# Side-chain changes in a minibinder against RcsF

The target is RcsF from Celerinatantimonas.

Target sequence: MKKTLLVRSVLLTATFLLSACSSQDYQVKSNLDPHNIKEYFKTSGVQVMSPHELLTHNYKVIGTIEGDSCQEKSNQPPADIVHARVDILNKAANRHADAVVFAHCISFPADNVCLSSVSCFAKAVKLLDK

Starting binder sequence: KLAIIIKTTRMMEKMIEEFRNSEDSDEEDVRMLQRMLRDDVRYMMRNMDGMSEEEVEEEMEMRYEILKAHIRNMARANALKRRLREQRQ

Folding the sequences together gives this model.
């Protein structure tokens, strides 16, 4: 009872950034060559699919995978989406996924571990029509 | 569909509460995370009628993982800030 009142009160204080954030907060600013990304993914044994391509299959979602890229030192290259997505593919292969569907990536500011970091997310699936 | 949204929201609320009780949180970060969760729930409530049960589950799981990544980043950033303050003493 008091919890429902508190939820309503918190809702009233919200300004919103908010629904606009969902599309922009997840955008990746890296402009790495898309052909290099696809080539790396072909060597992992895990197929990269678009959402539309996945819908042409019978599949089972086995989970969401986060892949990370972290620049630990100033003399290393900045974190980027290519390395984060390669990390996804390695994790997906270890979980015996047949395919992944990439979702958004997030760039994070410096912290006590990384001078720059990128985290990307993907849906990992088993294909049931094989 | 509603049961999936409620269950996952409770898990996300618990994650925010655990962060709030940690040494590496602050009040502004907790308020931001609570706003993010509220907006996620509002979006799902507006859109769940056009989604299958499986789509709702997948979307909520994705949002759970994104929230977890934000909490990790906030904790790490706050740990850096604390270390820098200690060096200035």
């Amino acid at each position: 009872m008091k919890k429902t009142l508190l939820v309503r009160s918190v809702l009233l204080t919200a300004t919103f950034l908010l629904s606009a954030c969902s599309s922009q907060d997840y955008q990746v600013k890296s402009n790495l060559d898309p052909h290099n990304i696809k080539e790396y993914f072909k060597t992992s044994g895990v197929q990269v699919m678009s959402p539309h391509e996945l819908l042409t299959h019978n599949y089972k979602v086995i989970g969401t995978i986060e892949g990370d890229s972290c620049q630990e030192k100033s003399n290393q290259p900045p974190a980027d989406i290519v390395h984060a997505r390669v990390d996804i593919l390695n994790k997906a292969a270890n979980r015996h996924a047949d395919a992944v569907v990439f979702a958004h990536c997030i760039s994070f500011p410096a912290d006590n571990v990384c001078l720059s970091s990128v985290s990307c997310f993907a849906k990992a699936v088993k294909l049931l029509d094989k | 569909k509603l049961a999936i949204i409620i269950k996952t929201t409770r898990m996300m609320e618990k994650m925010i509460e655990e962060f709030r009780n940690s040494e590496d949180s602050d009040e502004e970060d907790v308020r931001m995370l609570q706003r993010m969760l509220r907006d996620d729930v509002r979006y799902m409530m507006r859109n769940m009628d056009g989604m299958s049960e499986e789509e709702v589950e997948e979307e909520m799981e994705m949002r759970y993982e994104i929230l977890k990544a934000h909490i990790r980043n906030m904790a790490r950033a706050n740990a850096l800030k604390r270390r820098l303050r200690e060096q200035r003493q």

All structures here are computed, as is every verdict on whether a change strengthens, weakens or maintains binding; nothing is measured.

## Binder helix 2 and the far end of helix 3

Entry, arginine in place of binder Leu80: no predicted difference from the reference, meaning the best design so far, here the starting one. Leu80, on helix 3, rests against the target's loop residues Asp111 and Asn112. Arginine reaches the same pair as the pose shifts, but forms no salt bridge with the aspartate. Leucine stays.

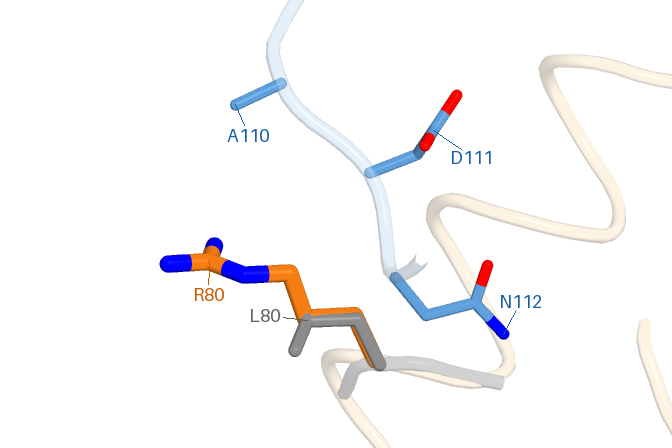
Arginine in place of binder Leu80 near target Asp111 and Asn112, with the old side chain gray, the new one orange and target residues blue. These views use one predicted model apiece and draw its polar contacts as dashes; the text counts only contacts that most of the models share.

If I had to sum up the prediction for glutamate in place of binder Arg38 in a word, it would be better. Neither side chain at this helix 2 position holds a steady contact with the target. The pose shifts with the charge reversal, but the contacts do not explain the gain. Glu38 joins the reference.

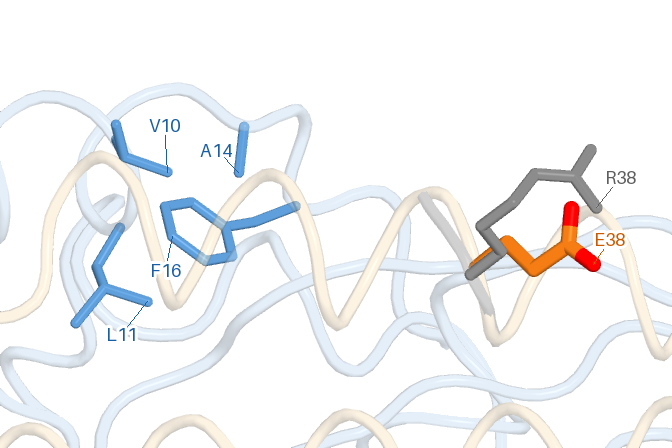
Glutamate in place of binder Arg38, with target Val10, Leu11, Ala14 and Phe16.

## Helix 3 against the target's strands

For the binder carrying phenylalanine in place of Asp40 and glutamate in place of Met62, predicted association is strongly disfavored relative to the reference. No reliable pose emerges. Asp40, on helix 2, has no lasting target contact, whereas Met62 nestles among target Thr64, Ala103, Phe121 and Ala122. Burying a charge in that largely nonpolar patch is the likelier problem, though the changes are not separated. Both are dropped.

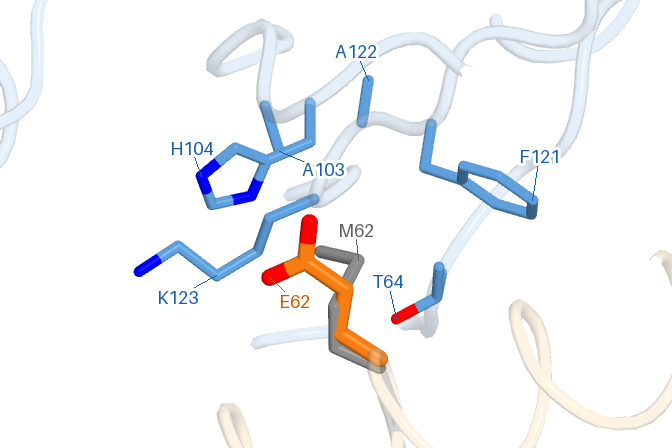
Glutamate in place of binder Met62, with target Thr64, Ala103, Phe121 and Ala122.

Entry, tyrosine in place of binder Glu54 with alanine in place of Glu61: a large predicted regression. Position 54 makes no steady contact in either form. Glu61 lies against target Gly63 and Thr64, which alanine no longer reaches, and binder His70 also loses target Ile106. Shortening residue 61 may remove useful support, but the tyrosine could share the blame. The reference stands.

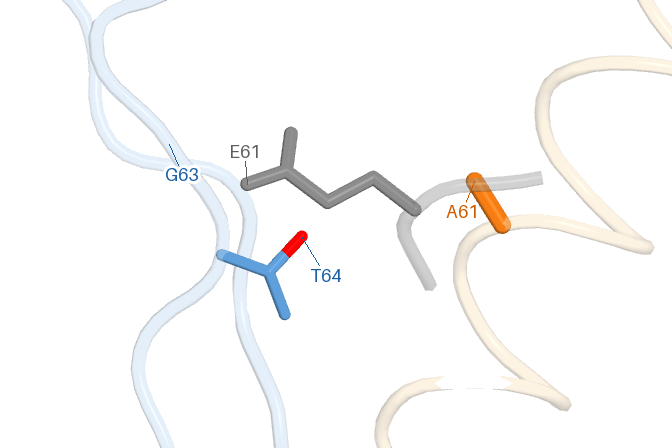
Alanine in place of binder Glu61, with target Gly63 and Thr64.

## Polar side chains along helix 3

In a word, the prediction for histidine in place of binder Asn73 is better. Asn73 leans on target Phe108; histidine keeps that contact and adds a hydrogen bond to target Asp111. A ring that can both lie against an aromatic neighbor and donate a hydrogen bond seems suited to this spot, even though binder Arg72 loses its hydrogen bond to target Ser119. His73 is carried forward.

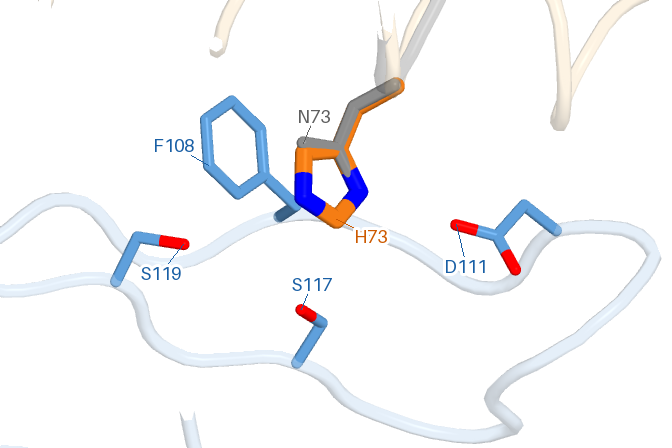
Histidine in place of binder Asn73, with target Phe108, Asp111 and Ser119.

With glutamine in place of binder Glu61 and glutamate in place of Arg76, modelled association falls far below the reference. The complex cannot be placed with confidence. In the reference, Glu61 touches target Thr64, while Arg76 lies along target Asp111, Asn112 and Val113, its backbone hydrogen-bonded to that of Asn112. An acid beside Asp111 would plausibly be repelled, although this pair cannot isolate the effect. Neither change is kept.

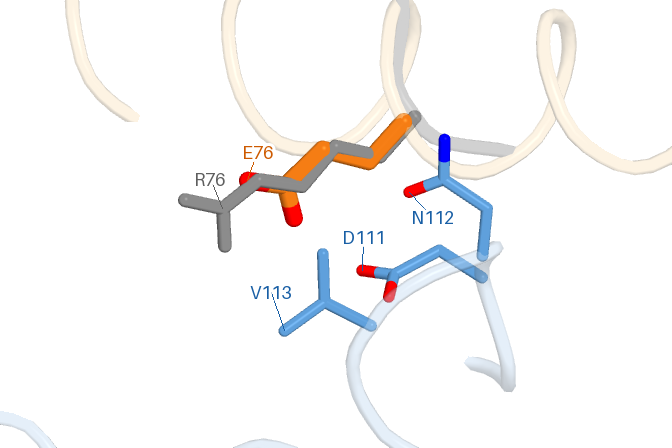
Glutamate in place of binder Arg76, with the variant laid onto the earlier design's pose beside target Asp111, Asn112 and Val113.

Entry, histidine in place of binder Arg72: a steep predicted regression. Arg72 forms salt bridges with target Glu66 and Asp68, and without it the model finds no trustworthy pose. Histidine is shorter and mostly uncharged at neutral pH, so it probably cannot serve this acidic pair. Arginine stays.

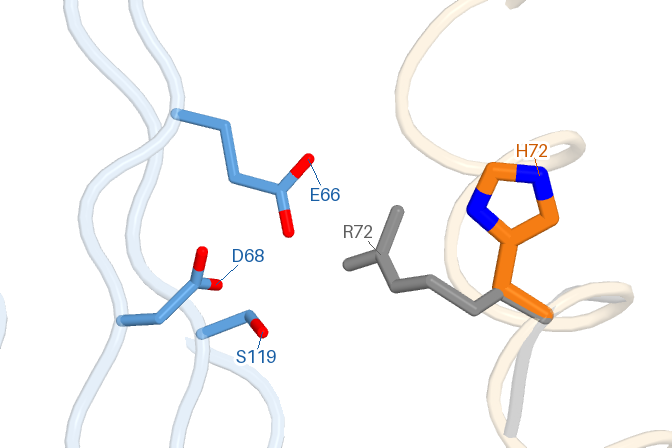
Histidine in place of binder Arg72, with the variant laid onto the earlier design's pose beside target Glu66, Asp68 and Ser119.

## Around target Thr64 and Phe121

My one-word summary of the prediction for valine in place of binder Glu65 is better. The glutamate contacts target Thr64 and Phe121 but brings its negative charge close to target Glu66. Valine keeps both contacts without that charge. The gain likely reflects relieved repulsion and a more suitable nonpolar neighbor for the phenyl ring. Val65 enters the reference.

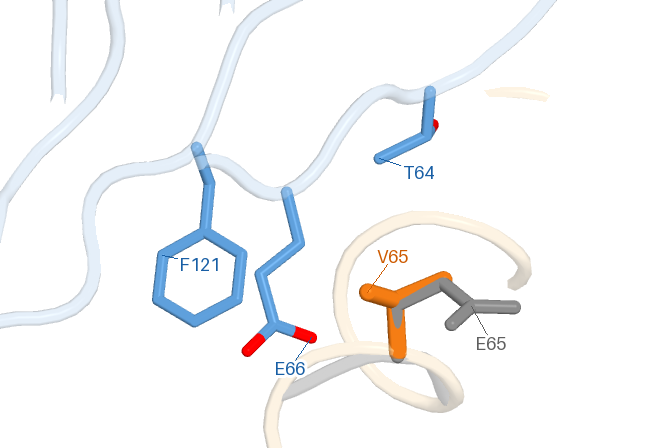
Valine in place of binder Glu65, with the old binder laid onto the new pose near target Thr64, Glu66 and Phe121.

For the binder carrying leucine in place of Ala69, computed association is heavily disfavored. Alanine sits against target Phe121, and leucine additionally reaches target Ile106, Phe108 and Ser119. However, the pose moves, binder His70 loses Ile106, and His73 loses its hydrogen bond to target Asp111. The larger side chain appears to wedge the helix out of position, gaining contacts at its neighbors' expense. Alanine stays.

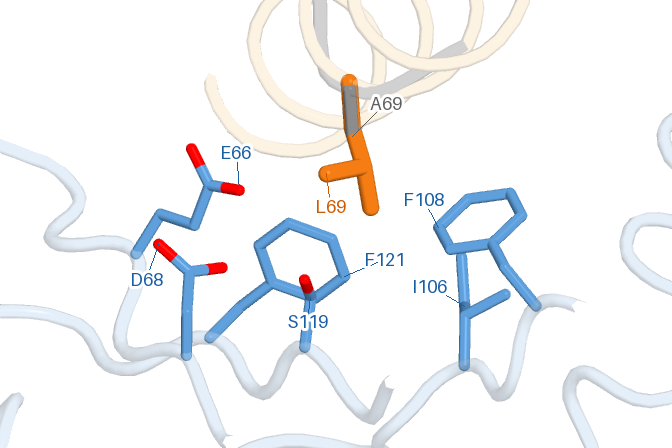
Leucine in place of binder Ala69, with the old binder laid onto the new pose near target Ile106, Phe108, Ser119 and Phe121.

Entry, glutamine in place of binder Glu58 with aspartate in place of Glu61: a predicted improvement on the reference. Residue 58 gives up a salt bridge with target Lys123, but as glutamine it touches that lysine and target Val61 and hydrogen-bonds to target Thr64. At 61, the shorter aspartate turns simple contact with Thr64 into hydrogen bonds, including to its backbone.

Nearby, binder Glu54 gains a hydrogen bond to the backbone of target Val61, and Met62 gains a backbone hydrogen bond with Thr64. This network along the strand plausibly outweighs the lost salt bridge, though neither change can be credited alone. Both are carried forward.

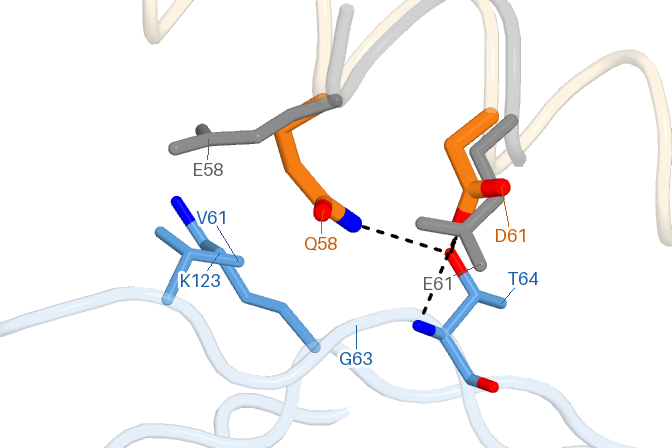
Glutamine in place of binder Glu58 and aspartate in place of Glu61, with target Val61, Gly63, Thr64 and Lys123.

## The target loop at Asp111 and Asn112

Summed up in a word, leucine in place of binder Arg83 is predicted to be neutral. Arg83 only grazes target Asn112, and leucine makes no lasting contact, so there seems little to lose this far along helix 3. The reference keeps arginine.

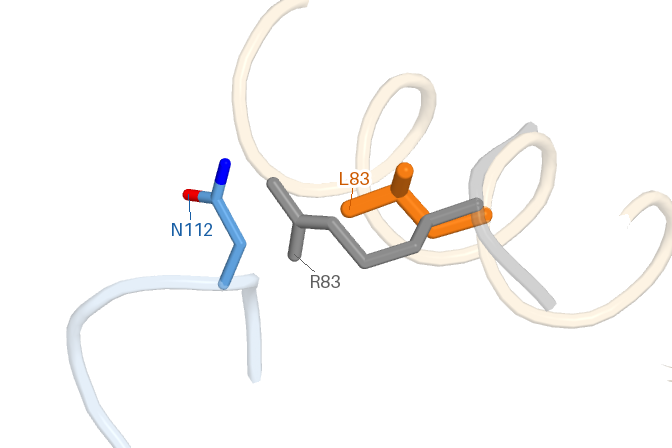
Leucine in place of binder Arg83, with target Asn112.

For the binder carrying glutamate in place of Arg76, now as the only change, predicted association is far weaker than for the reference. Arginine lies against target Asp111 and Val113. Glutamate loses Val113 and sets its negative charge beside Asp111, which suggests repulsion on top of lost contact. This change could by itself account for the earlier result with Gln61, leaving that glutamine's effect unknown. Arg76 stays.

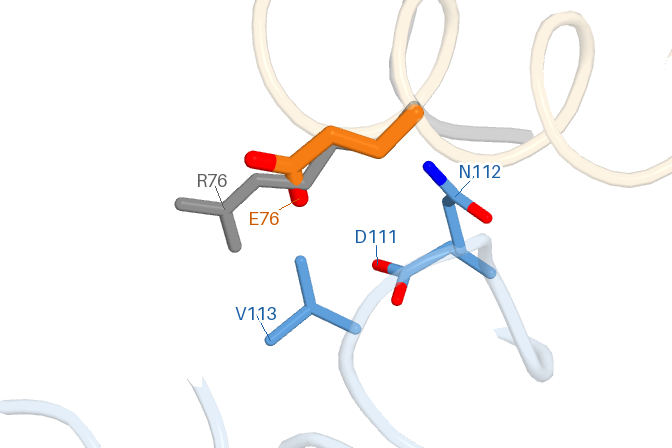
Glutamate in place of binder Arg76, with target Asp111, Asn112 and Val113.

Entry, tyrosine in place of binder Ala79: no appreciable predicted difference. Alanine just brushes target Asn112, and tyrosine settles against it more fully. Extra contact with a polar residue at the rim apparently adds little, and the change is not adopted.

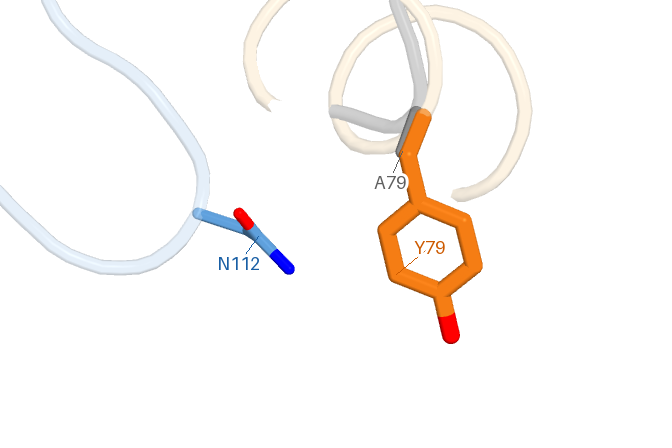
Tyrosine in place of binder Ala79, with the old binder laid onto the new pose near target Asn112.

## The nonpolar face and its flanks

The word for valine in place of binder Ile66 with phenylalanine in place of Arg83 is, by prediction, neutral. Valine preserves isoleucine's contact with target Phe121, while phenylalanine gives up arginine's faint touch on target Asn112. A slightly smaller branched side chain seems adequate at 66. The reference is unchanged.

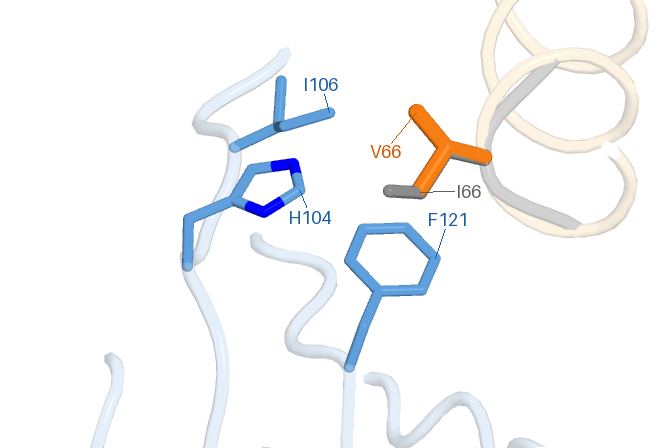
Valine in place of binder Ile66, with the old binder laid onto the new pose near target His104, Ile106 and Phe121.

With histidine in place of binder Glu54 and leucine in place of Met62, modelled association is disfavored relative to the reference. Histidine loses the glutamate's contact and hydrogen bond with target Val61. Leucine retains only target Phe121, giving up Thr64, Ala103 and Ala122 along with the backbone hydrogen bond to Thr64. Either loss could matter, and both changes are dropped.

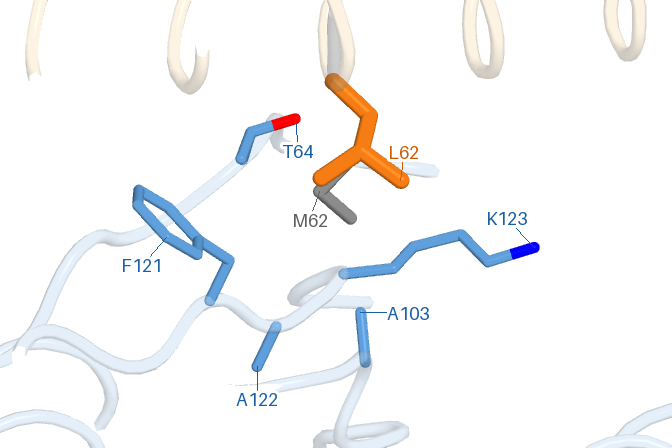
Leucine in place of binder Met62, with target Thr64, Ala103, Phe121 and Ala122.

Entry, leucine in place of binder Met62 with serine in place of Arg83: a predicted regression. Leucine here touches target Ala103 and Phe121 but again misses Thr64 and Ala122, and the backbone hydrogen bond is gone. Serine loses only a marginal contact with target Asn112. Since other replacements at 83 make little difference, leucine is the likelier cause, perhaps because it lacks methionine's flexible reach. Neither is kept.

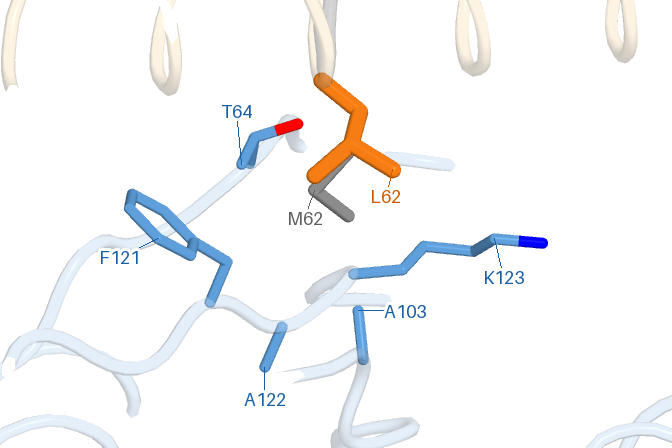
Leucine in place of binder Met62, with target Thr64, Ala103, Phe121, Ala122 and Lys123.

If I had to sum up the prediction for glutamine in place of binder Ala69 with histidine in place of Arg76, it would be much worse. No dependable pose is found. Glutamine may crowd the spot where alanine meets target Phe121, as leucine seemed to, and histidine may lack arginine's reach and charge along target Asp111 and Val113. Their shares are unresolved, and both are dropped.

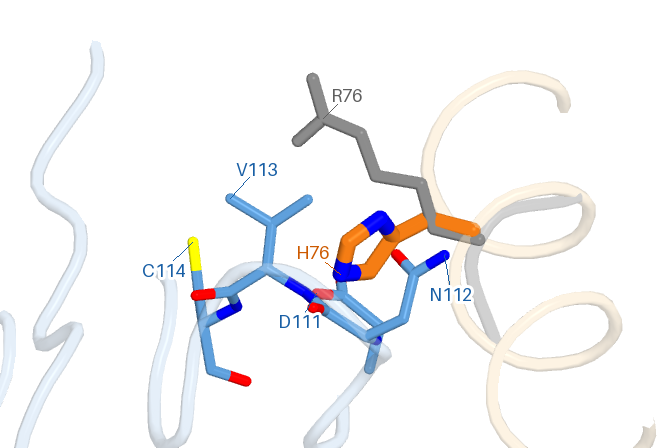
Histidine in place of binder Arg76, with the variant laid onto the earlier design's pose beside target Asp111, Asn112 and Val113.

For the binder carrying methionine in place of His70, computed association is weaker than for the reference. Both side chains contact target Ile106 and Phe108, though the pose shifts. A flat ring may fit there better than a flexible chain, but the contacts alone do not explain the loss. Histidine stays.

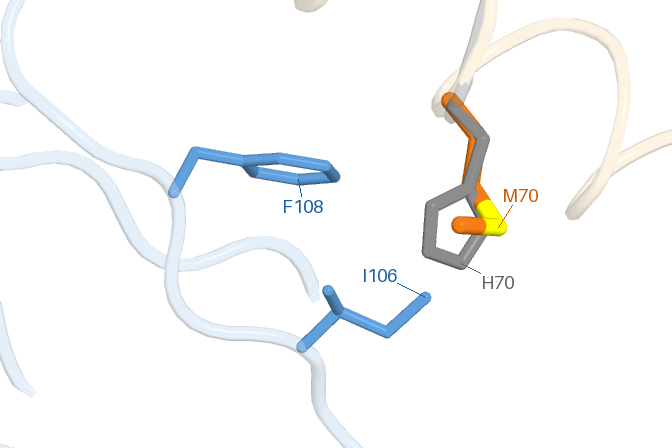
Methionine in place of binder His70, with the old binder laid onto the new pose near target Ile106 and Phe108.

Entry, tyrosine in place of binder Ile66: a predicted regression from the reference. Tyrosine still meets target Phe121, but binder Met62 loses target Ala122. Given that valine is tolerated at 66, the bulky ring probably disturbs the neighboring fit. Isoleucine stays.

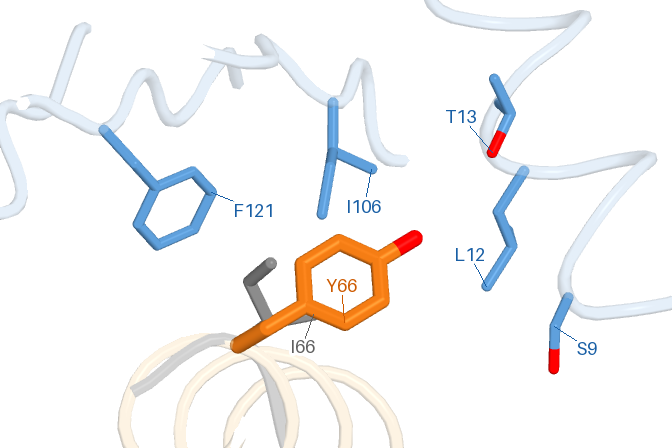
Tyrosine in place of binder Ile66, with the old binder laid onto the new pose near target Ile106 and Phe121.

## What the target asks of a binder

The best design overall carries Glu38, Gln58, Asp61, Val65 and His73. It is predicted to bind far better than the starting design, with a confidently modelled interface.

Final binder sequence: KLAIIIKTTRMMEKMIEEFRNSEDSDEEDVRMLQRMLEDDVRYMMRNMDGMSEEEVEQEMDMRYVILKAHIRHMARANALKRRLREQRQ

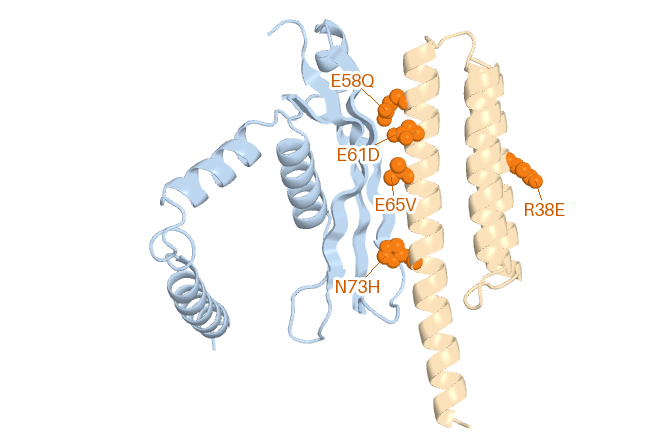
The whole final complex, with the target pale blue, the binder pale orange and side chains that differ from the start as orange spheres.

The predictions favor a helix laid across the target's strands, with a closely fitted nonpolar center around target Phe121. On the binder, that means flexible methionine at 62, uncharged valine at 65, a modest branched side chain at 66 and small alanine at 69. Histidine at 70 covers target Ile106 and Phe108.

Polar contacts hold either side. Binder Glu54, Gln58 and Asp61 hydrogen-bond along the strand bearing target Val61 and Thr64, the latter two being favored as a pair. In the other direction, the predictions favor Arg72 for target Glu66 and Asp68, His73 to bridge target Phe108 and Asp111, and Arg76 along the target's loop. Binder positions 79, 80 and 83 tolerate the replacements tried, and Glu38 is favored for reasons the contacts do not reveal.

The predictions argue against acids at binder positions 65 and 76, where they face target acids, and against giving up Arg72 or Met62. They also disfavor extra bulk at 66 or 69, where a larger side chain appears to cost its neighbors their fit.